Binding the helix end and loops of a putative zinc-binding protein

How does a binder grip a surface that mixes exposed backbone, hydrophobic side chains and positive charge? That is the problem posed by this site on a putative zinc-binding protein, where a helix at the end of the chain lies beside strands and loops. The binder is a helical miniprotein of 66 residues. All structures here are computed, as is every verdict on whether binding rises, falls or holds.

Target sequence: MPIGNGETLIFTCAGASHVGQAANQAGVQLMHQQDGSLFCLAALTAEIPEKTARTRAAGVLVAIDGCEDHCCRRALERAGFVPSVHVVATDIGILKKPDKPHMGEDVHRIVQKVQAGLHALVR

Starting binder: SGKDRRFMRFARRLLRRLQDPRESFSADELRTIRAFALNNLRHGPPQFHRVVREILAAVQRAVDAQ

The two are predicted to dock like this:
């Protein structure tokens, strides 16, 4: 059942770094698990009317950032939106430059953190 | 409308949870609820502004109690 008046939209940092890629893969996984719809951050920065309107109508906005630059959150805020759930990979201990990449584990940790945030709205 | 009734039911349930002294919310959970309410106040229909403002006030009281 949708939260509030609409759907859950998921926006991600799509940077080239490990944490940016982990953030994006977490968004993809959340979509596959039906926790929300992965949505296009670039469409908001490009001011595409239909996608902006759909974002305005969404009940919950999830922002997943890779690092402390908060690019995803800042882009949403510049478009006039406040993310309801904001997860930053480096805030939960995921390394920007791991010696031995553990992408699957990092993605899972981000997914779990997003799910915990969403649970606060529905529990 | 049906969507309006669902939103109101959801919002009033959330408000009841925030006001329940047996409920405990972490700082992260309160930030999530505040952000949800702010987004709905900014973009949501005017008929929901009252309940959304009540949610914001309840969040602030919970934050102040920590």
């Amino acid at each position: 059942m949708p939260i509030g008046n609409g759907e859950t939209l998921i926006f991600t940092c799509a940077g080239a770094s490990h944490v940016g890629q982990a953030a994006n893969q977490a968004g993809v996984q959340l979509m596959h698990q039906q926790d929300g719809s992965l949505f296009c951050l670039a469409a908001l920065t490009a001011e595409i009317p239909e996608k902006t309107a759909r974002t305005r109508a969404a009940g919950v906005l999830v922002a997943i950032d890779g690092c402390e630059d908060h690019c995803c959150r800042r882009a949403l805020e510049r478009a006039g939106f406040v993310p309801s759930v904001h997860v930053v990979a480096t805030d939960i201990g995921i390394l920007k430059k791991p010696d031995k990449p553990h992408m699957g584990e990092d993605v899972h940790r981000i997914v779990q953190k997003v799910q915990a945030g969403l649970h606060a709205l529905v529990r | 409308s049906g969507k309006d009734r669902r939103f109101m039911r959801f919002a009033r349930r959330l408000l009841r949870r925030l006001q329940d002294p047996r409920e405990s919310f972490s700082a992260d959970e309160l930030r999530t609820i505040r952000a949800f309410a702010l987004n709905n106040l900014r973009h949501g229909p005017p008929q929901f502004h009252r309940v959304v403002r009540e949610i914001l006030a309840a969040v602030q009281r919970a934050v102040d109690a920590q």

Each step makes a replacement in the running best, which begins as the starting binder.

1. F25D changes a binder loop residue that rests against target R123. Is the variant predicted to retain less affinity than the running best? No, it holds more. D25 forms a salt bridge with R123, and a carboxylate probably suits this positive partner better than a ring does. Binder T32 also gains contact with target A120, while binder R17 loses its hydrogen bond to the backbone of target L121. F25D is carried forward.

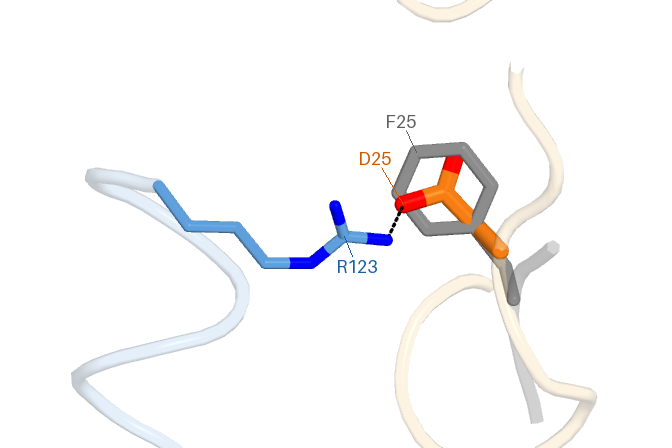
F25D beside target R123, with the old side chain gray, the new one orange and target residues blue. The close-ups each come from a single predicted structure, whose polar contacts are dashed; the text goes by what most predictions agree on, which may be fewer bonds.

2. L14A shortens a leucine in the binder's first helix that only grazes target L121. How is predicted binding affected? Very negatively. The variant cannot be placed reliably on the target. So faint a contact does not explain the loss; the leucine may support the binder's own fold.

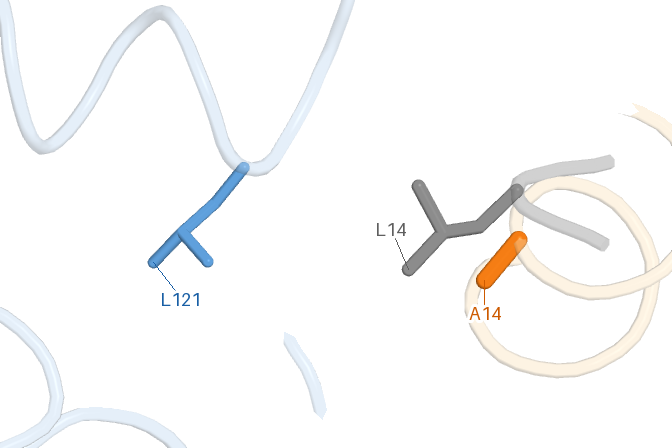
L14A beside target L121.

3. R17Q replaces a first-helix arginine that hydrogen-bonds to the backbone of target A120 and R123, and lies against R123 despite their like charges. Is this a favourable change for modelled binding? No, highly unfavourable. No dependable binding arrangement emerges. Arginine's hydrogen bonds to the backbone probably outweigh the repulsion, and the shorter, neutral glutamine may be unable to reproduce them.

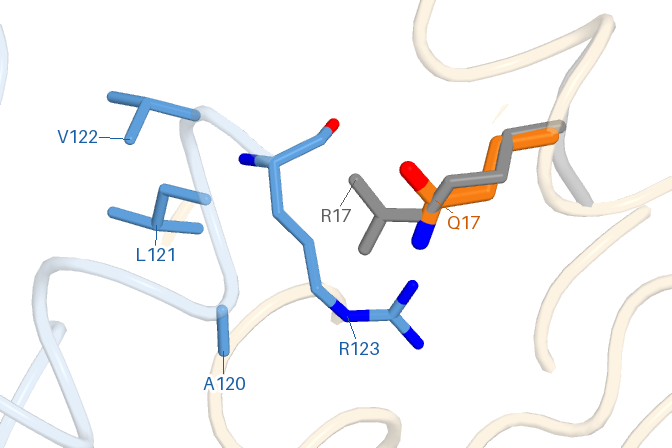
R17Q overlaid on the earlier design's pose, near target A120, L121, V122 and R123.

4. R17S puts a small hydroxyl side chain in place of the same arginine, which bonds to the backbone of target A120 and R123. Would ordering it give a better predicted binder? No, a far worse one, whose position on the target is uncertain. Serine can donate a hydrogen bond, but presumably cannot reach that far.

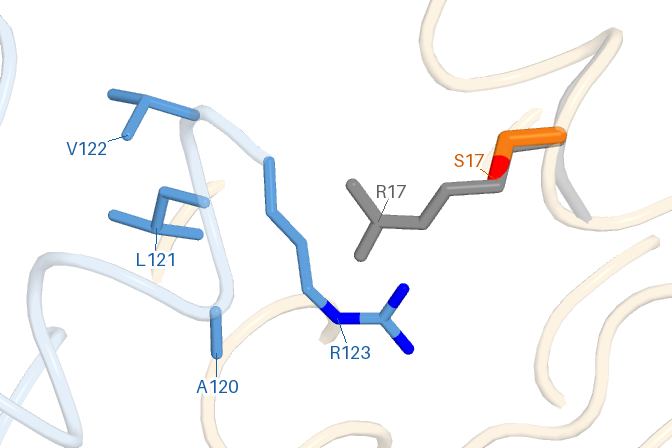
R17S overlaid on the earlier design's pose, near target A120, L121, V122 and R123.

5. In the binder's second helix, E29 touches target A120 and forms a salt bridge with target R123. Suppose E29Y is swapped in: is that an upgrade for predicted binding? No, a large downgrade. No trustworthy complex results. Tyrosine removes the negative charge and adds bulk, and either could unsettle the contacts around R123.

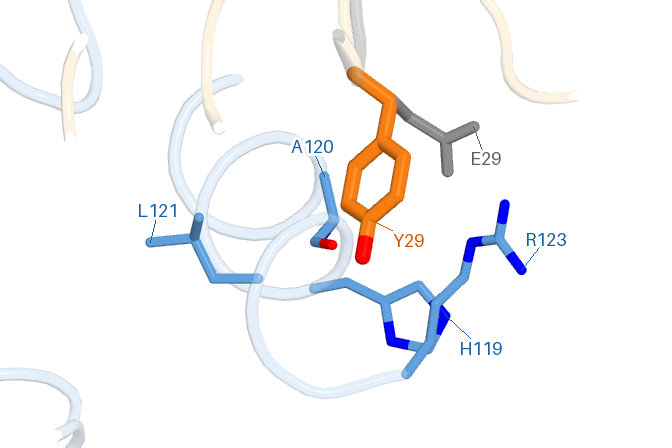
E29Y overlaid on the earlier design's pose, near target H119, A120, L121 and R123.

6. F36M exchanges a second-helix ring, seated against target L121, for a flexible hydrophobic chain. Is the target predicted to be bound less tightly? Yes, much less tightly, and the variant's placement is doubtful. Hydrophobicity alone seems insufficient here, perhaps because the broad, rigid ring fits the surface more closely.

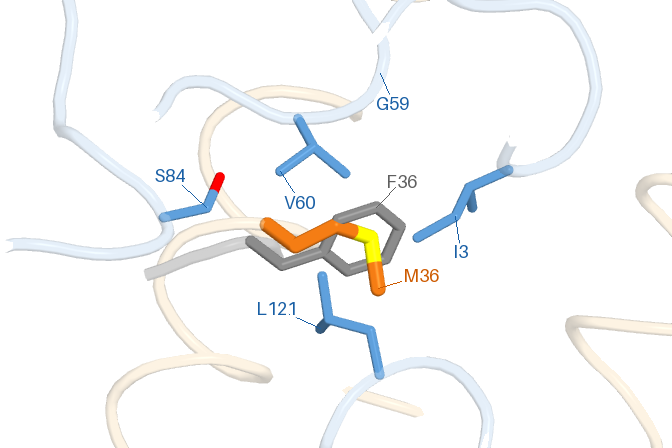
F36M among target I3, G59, V60, S84 and L121.

7. F7Y adds a hydroxyl to a first-helix ring that lies against target G4. Does the variant retain less computed affinity than the running best? No, about the same. Y7 touches target G4 and N5, and binder F10 also reaches G4. The preserved ring probably does the same job, with little added by the hydroxyl. The running best keeps F7.

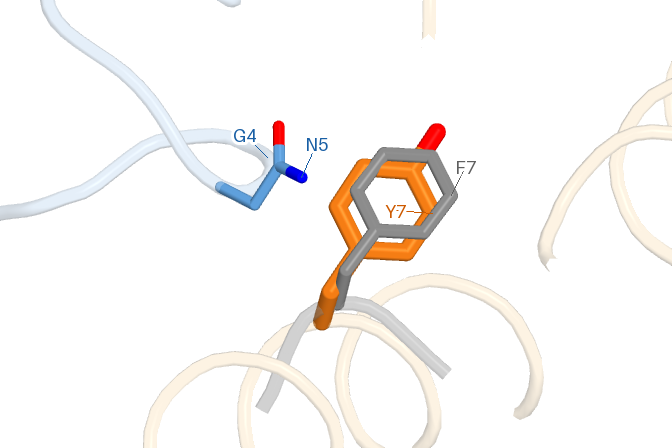
F7Y beside target G4 and N5.

8. E29K reverses the charge of the binder glutamate that contacts target A120 and pairs with target R123. How does predicted binding respond? It falls sharply, and the binder has no reliable placement. Lysine would set a positive charge beside R123. Since neutral tyrosine also fares badly, the lost salt bridge is the likely common cause.

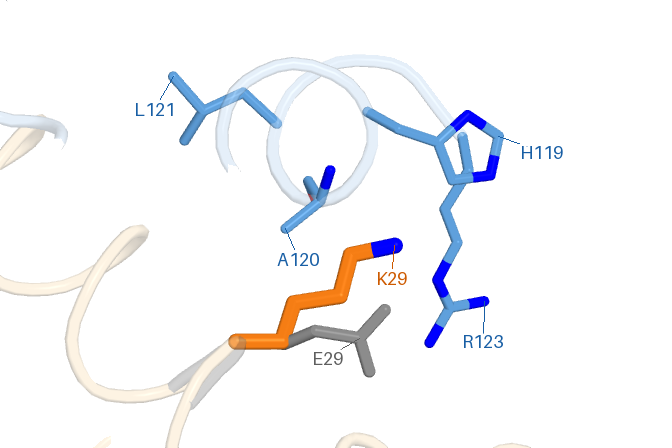
E29K overlaid on the earlier design's pose, near target H119, A120, L121 and R123.

9. F36Q puts a polar amide where the binder's ring meets target L121. Is the change predicted to favour binding? No, it is strongly unfavourable. The modelling gives no convincing complex. Glutamine lacks the ring, as methionine does, and is probably also a poor partner for a leucine.

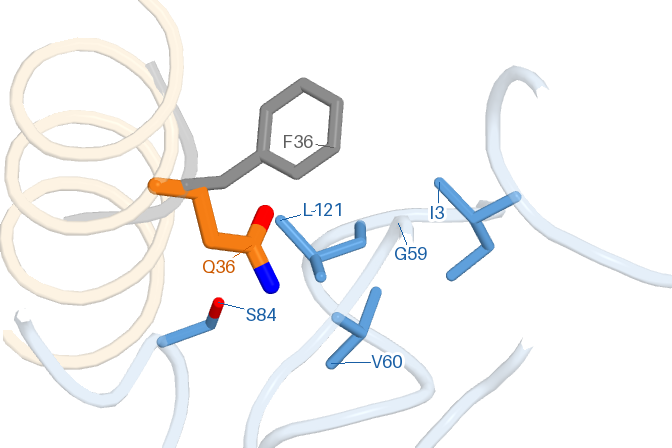
F36Q overlaid on the earlier design's pose, near target I3, G59, V60, S84 and L121.

10. R17A leaves only a methyl group where the binder's arginine bonds to the backbone of target A120 and R123. Should this order be expected to yield a better binder? No, a much worse one, with no settled position on the target. Alanine favours helices, so taken with glutamine and serine, it suggests a need for arginine's reach and guanidinium group.

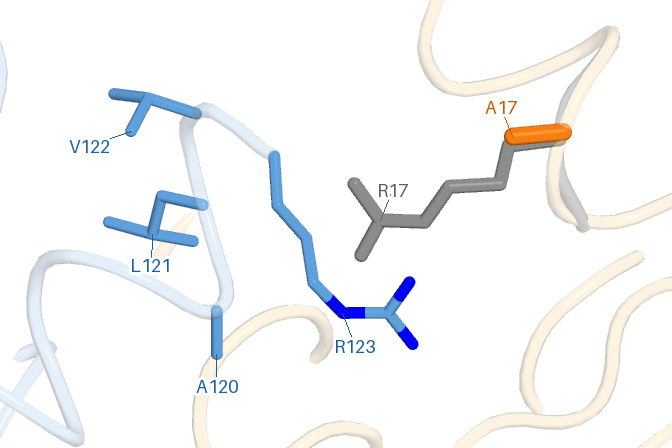
R17A overlaid on the earlier design's pose, near target A120, L121, V122 and R123.

11. Binder A35, in the second helix, sits against target S84. If A35Y is swapped in, is modelled binding upgraded? No, it is more of a wash. Y35 touches target V82 as well as S84, and binder F10 gains contact with target G4. There seems to be room for a ring, but the extra contact brings no clear benefit, so A35 stays.

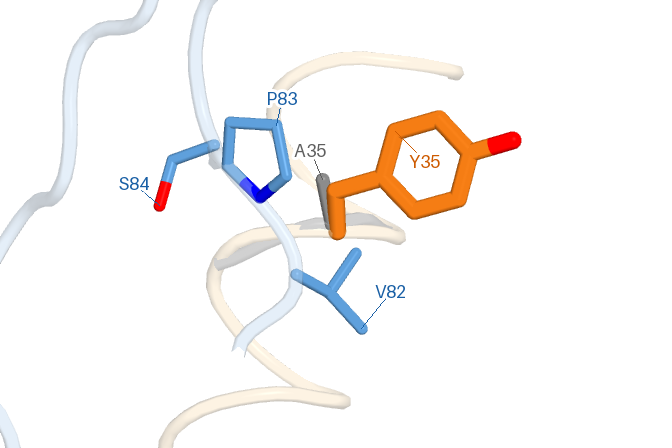
A35Y beside target V82, P83 and S84.

12. F36L puts a branched hydrophobic side chain in place of the binder ring that rests on target L121. Will the target be held less tightly in the prediction? Yes, far less. How the variant would sit is unclear. Leucine, methionine and glutamine all fall short, which points to phenylalanine's size and flat shape as the important features.

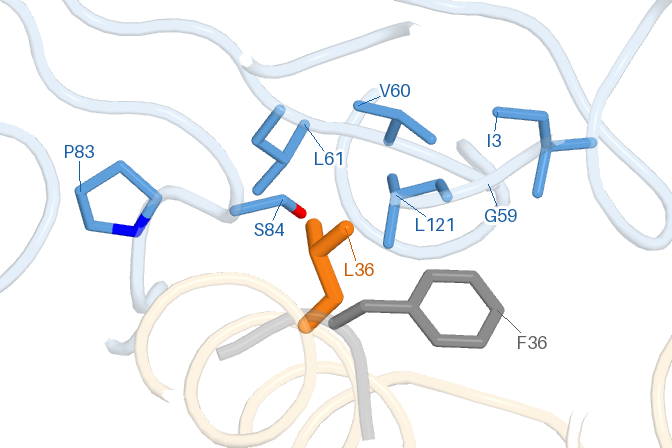
F36L overlaid on the earlier design's pose, near target I3, G59, V60, L61, P83, S84 and L121.

13. R13F replaces a first-helix arginine that hydrogen-bonds to the backbone of target V122 and R123. Does the variant keep less predicted affinity than the running best? Yes, far less. No credible binding arrangement is found. Phenylalanine cannot donate those bonds, and its ring may fit poorly against the polar end of the chain.

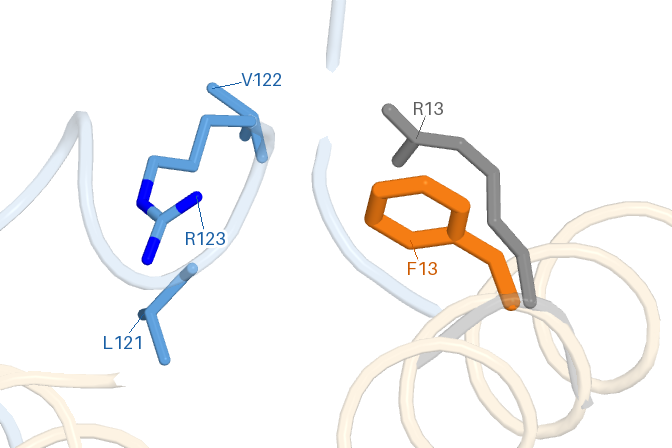
R13F overlaid on the earlier design's pose, near target L121, V122 and R123.

14. R13E makes the same binder position acidic, replacing the arginine that bonds to the backbone of target V122 and R123. What is the computed effect on binding? Negative, though less severe than with phenylalanine. E13 makes no lasting contact with the target, and binder T32 loses target A120. Although R123 is positive, this position apparently needs a donor for backbone oxygens, which neither replacement supplies.

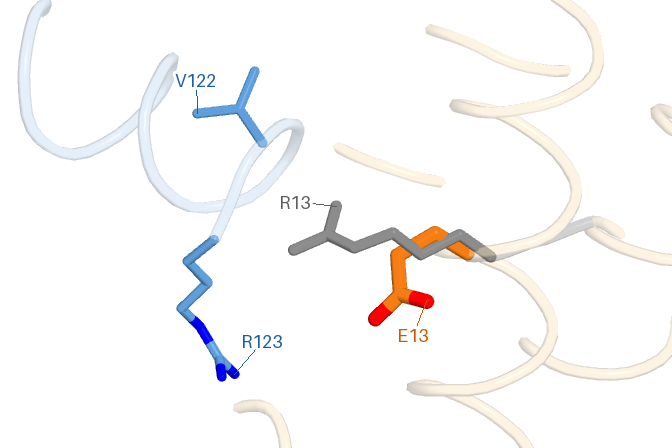
R13E beside target V122 and R123.

15. N39L replaces a second-helix asparagine that only brushes target L61, F81 and V82. Is that favourable for predicted binding? No, unfavourable. L39 settles against target V60 and L61, while binder T32 loses target A120. The new hydrophobic contacts do not explain the decline; leucine may shift the helix or cover backbone groups that prefer a polar neighbour.

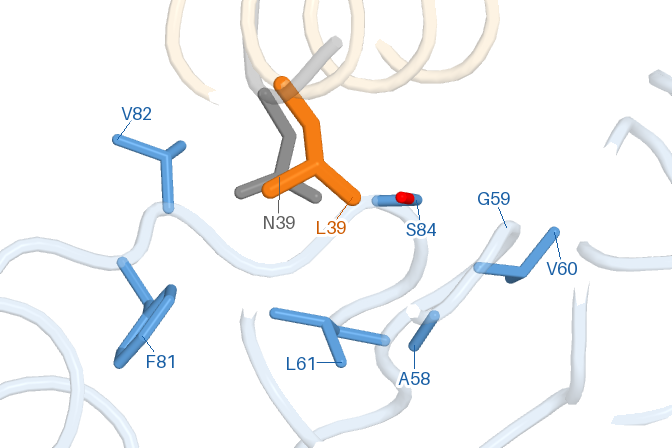
N39L among target A58, G59, V60, L61, F81, V82 and S84.

16. N40H replaces a second-helix asparagine in faint contact with target G59. Would ordering it give a better predicted binder? Yes, a far better one. H40 lies against G59 and hydrogen-bonds to its backbone. Glycine leaves the backbone accessible, and histidine probably suits it by offering both a flat face and a bonding nitrogen. Binder F10 gains target G4, and binder T32 loses target A120. N40H joins F25D in the running best.

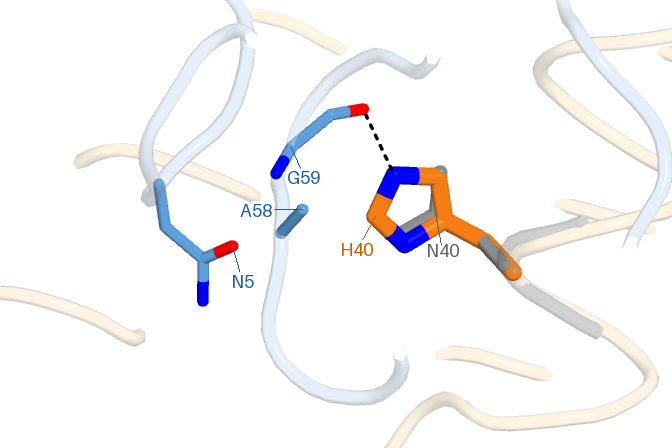
N40H beside target N5, A58 and G59.

17. Binder F7 now rests on target G4 and N5. Suppose F7L is swapped in: is that a predicted upgrade? No, a downgrade. L7 only skims G4. Since tyrosine is tolerated, an aromatic ring probably covers this loop better than leucine can.

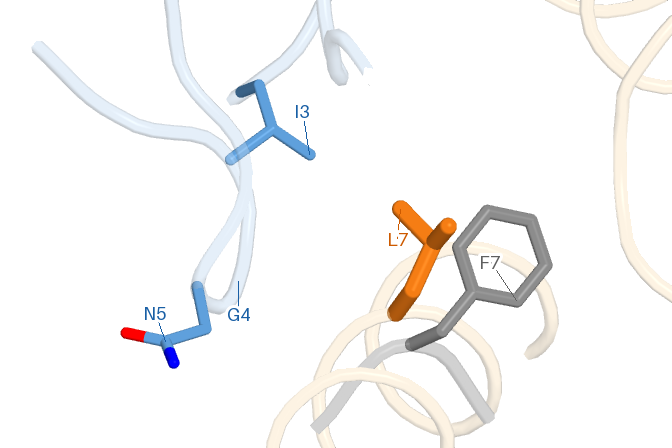
F7L beside target I3, G4 and N5.

18. H43F replaces a second-helix histidine that lies against target R56 and F81 and hydrogen-bonds to the backbone of target G80. Is the target expected to be bound less tightly? Yes, less tightly. F43 touches R56, G80 and F81, but the hydrogen bond is gone. A ring alone apparently cannot make up for it.

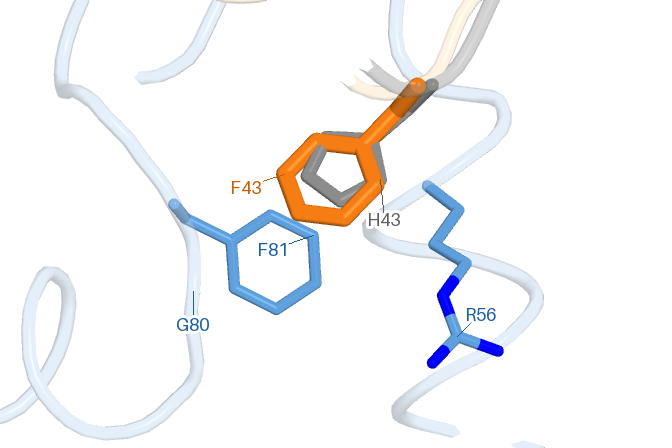
H43F among target R56, G80 and F81.

19. G44R adds a long, positive side chain at a binder loop position with no persistent target contact. Does the variant retain less predicted affinity than the running best? No, it holds more. R44 only grazes target G4, A57 and A58, and binder N39 gains contact with target V82. These light contacts hardly explain the gain; replacing a flexible glycine may steady the end of the neighbouring helix. G44R is carried forward.

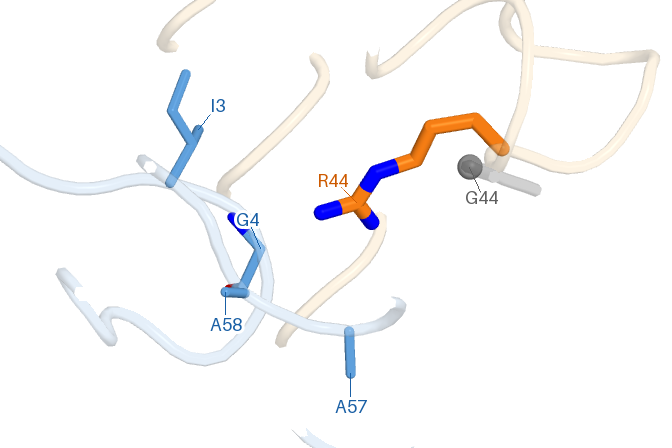
G44R near target I3, G4, A57 and A58.

The overall best design combines F25D, N40H and G44R. It is predicted to bind far better than the starting binder, and its interface is modelled with confidence.

Final binder: SGKDRRFMRFARRLLRRLQDPRESDSADELRTIRAFALNHLRHRPPQFHRVVREILAAVQRAVDAQ

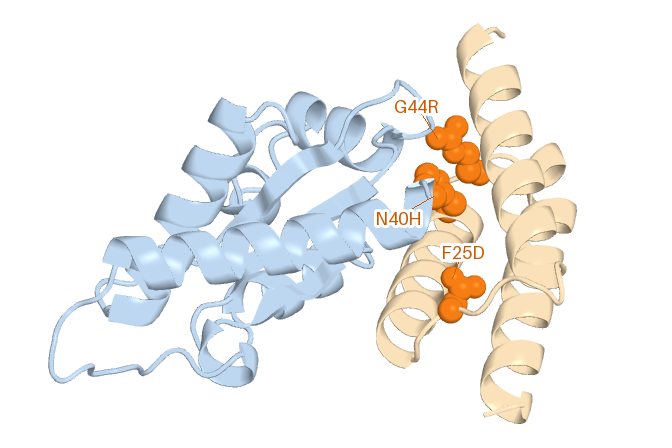
The whole final complex, with the target pale blue, the binder pale orange and the side chains that differ from the start as orange spheres.

What does this target want? At the end of its chain, the predictions favour acids at binder positions 25 and 29 to pair with target R123, and arginines at 13 and 17 to bond to the neighbouring backbone. Against target L121 they favour phenylalanine at binder position 36, with F10 and T32 sharing that contact. Along the target's loops they favour histidines at binder positions 40 and 43, bonded to the backbone of target G59 and G80, and an aromatic ring at 7, although that ring's contact is not evident in the final model.

The predictions also favour the binder's L14, R44 and N39, for less certain reasons; in the final model N39 hydrogen-bonds to the backbone of target V82. They argue against removing the negative charge at binder position 29, giving up the ring at 36, or trading side chains that bond to the target's backbone for short or purely hydrophobic ones.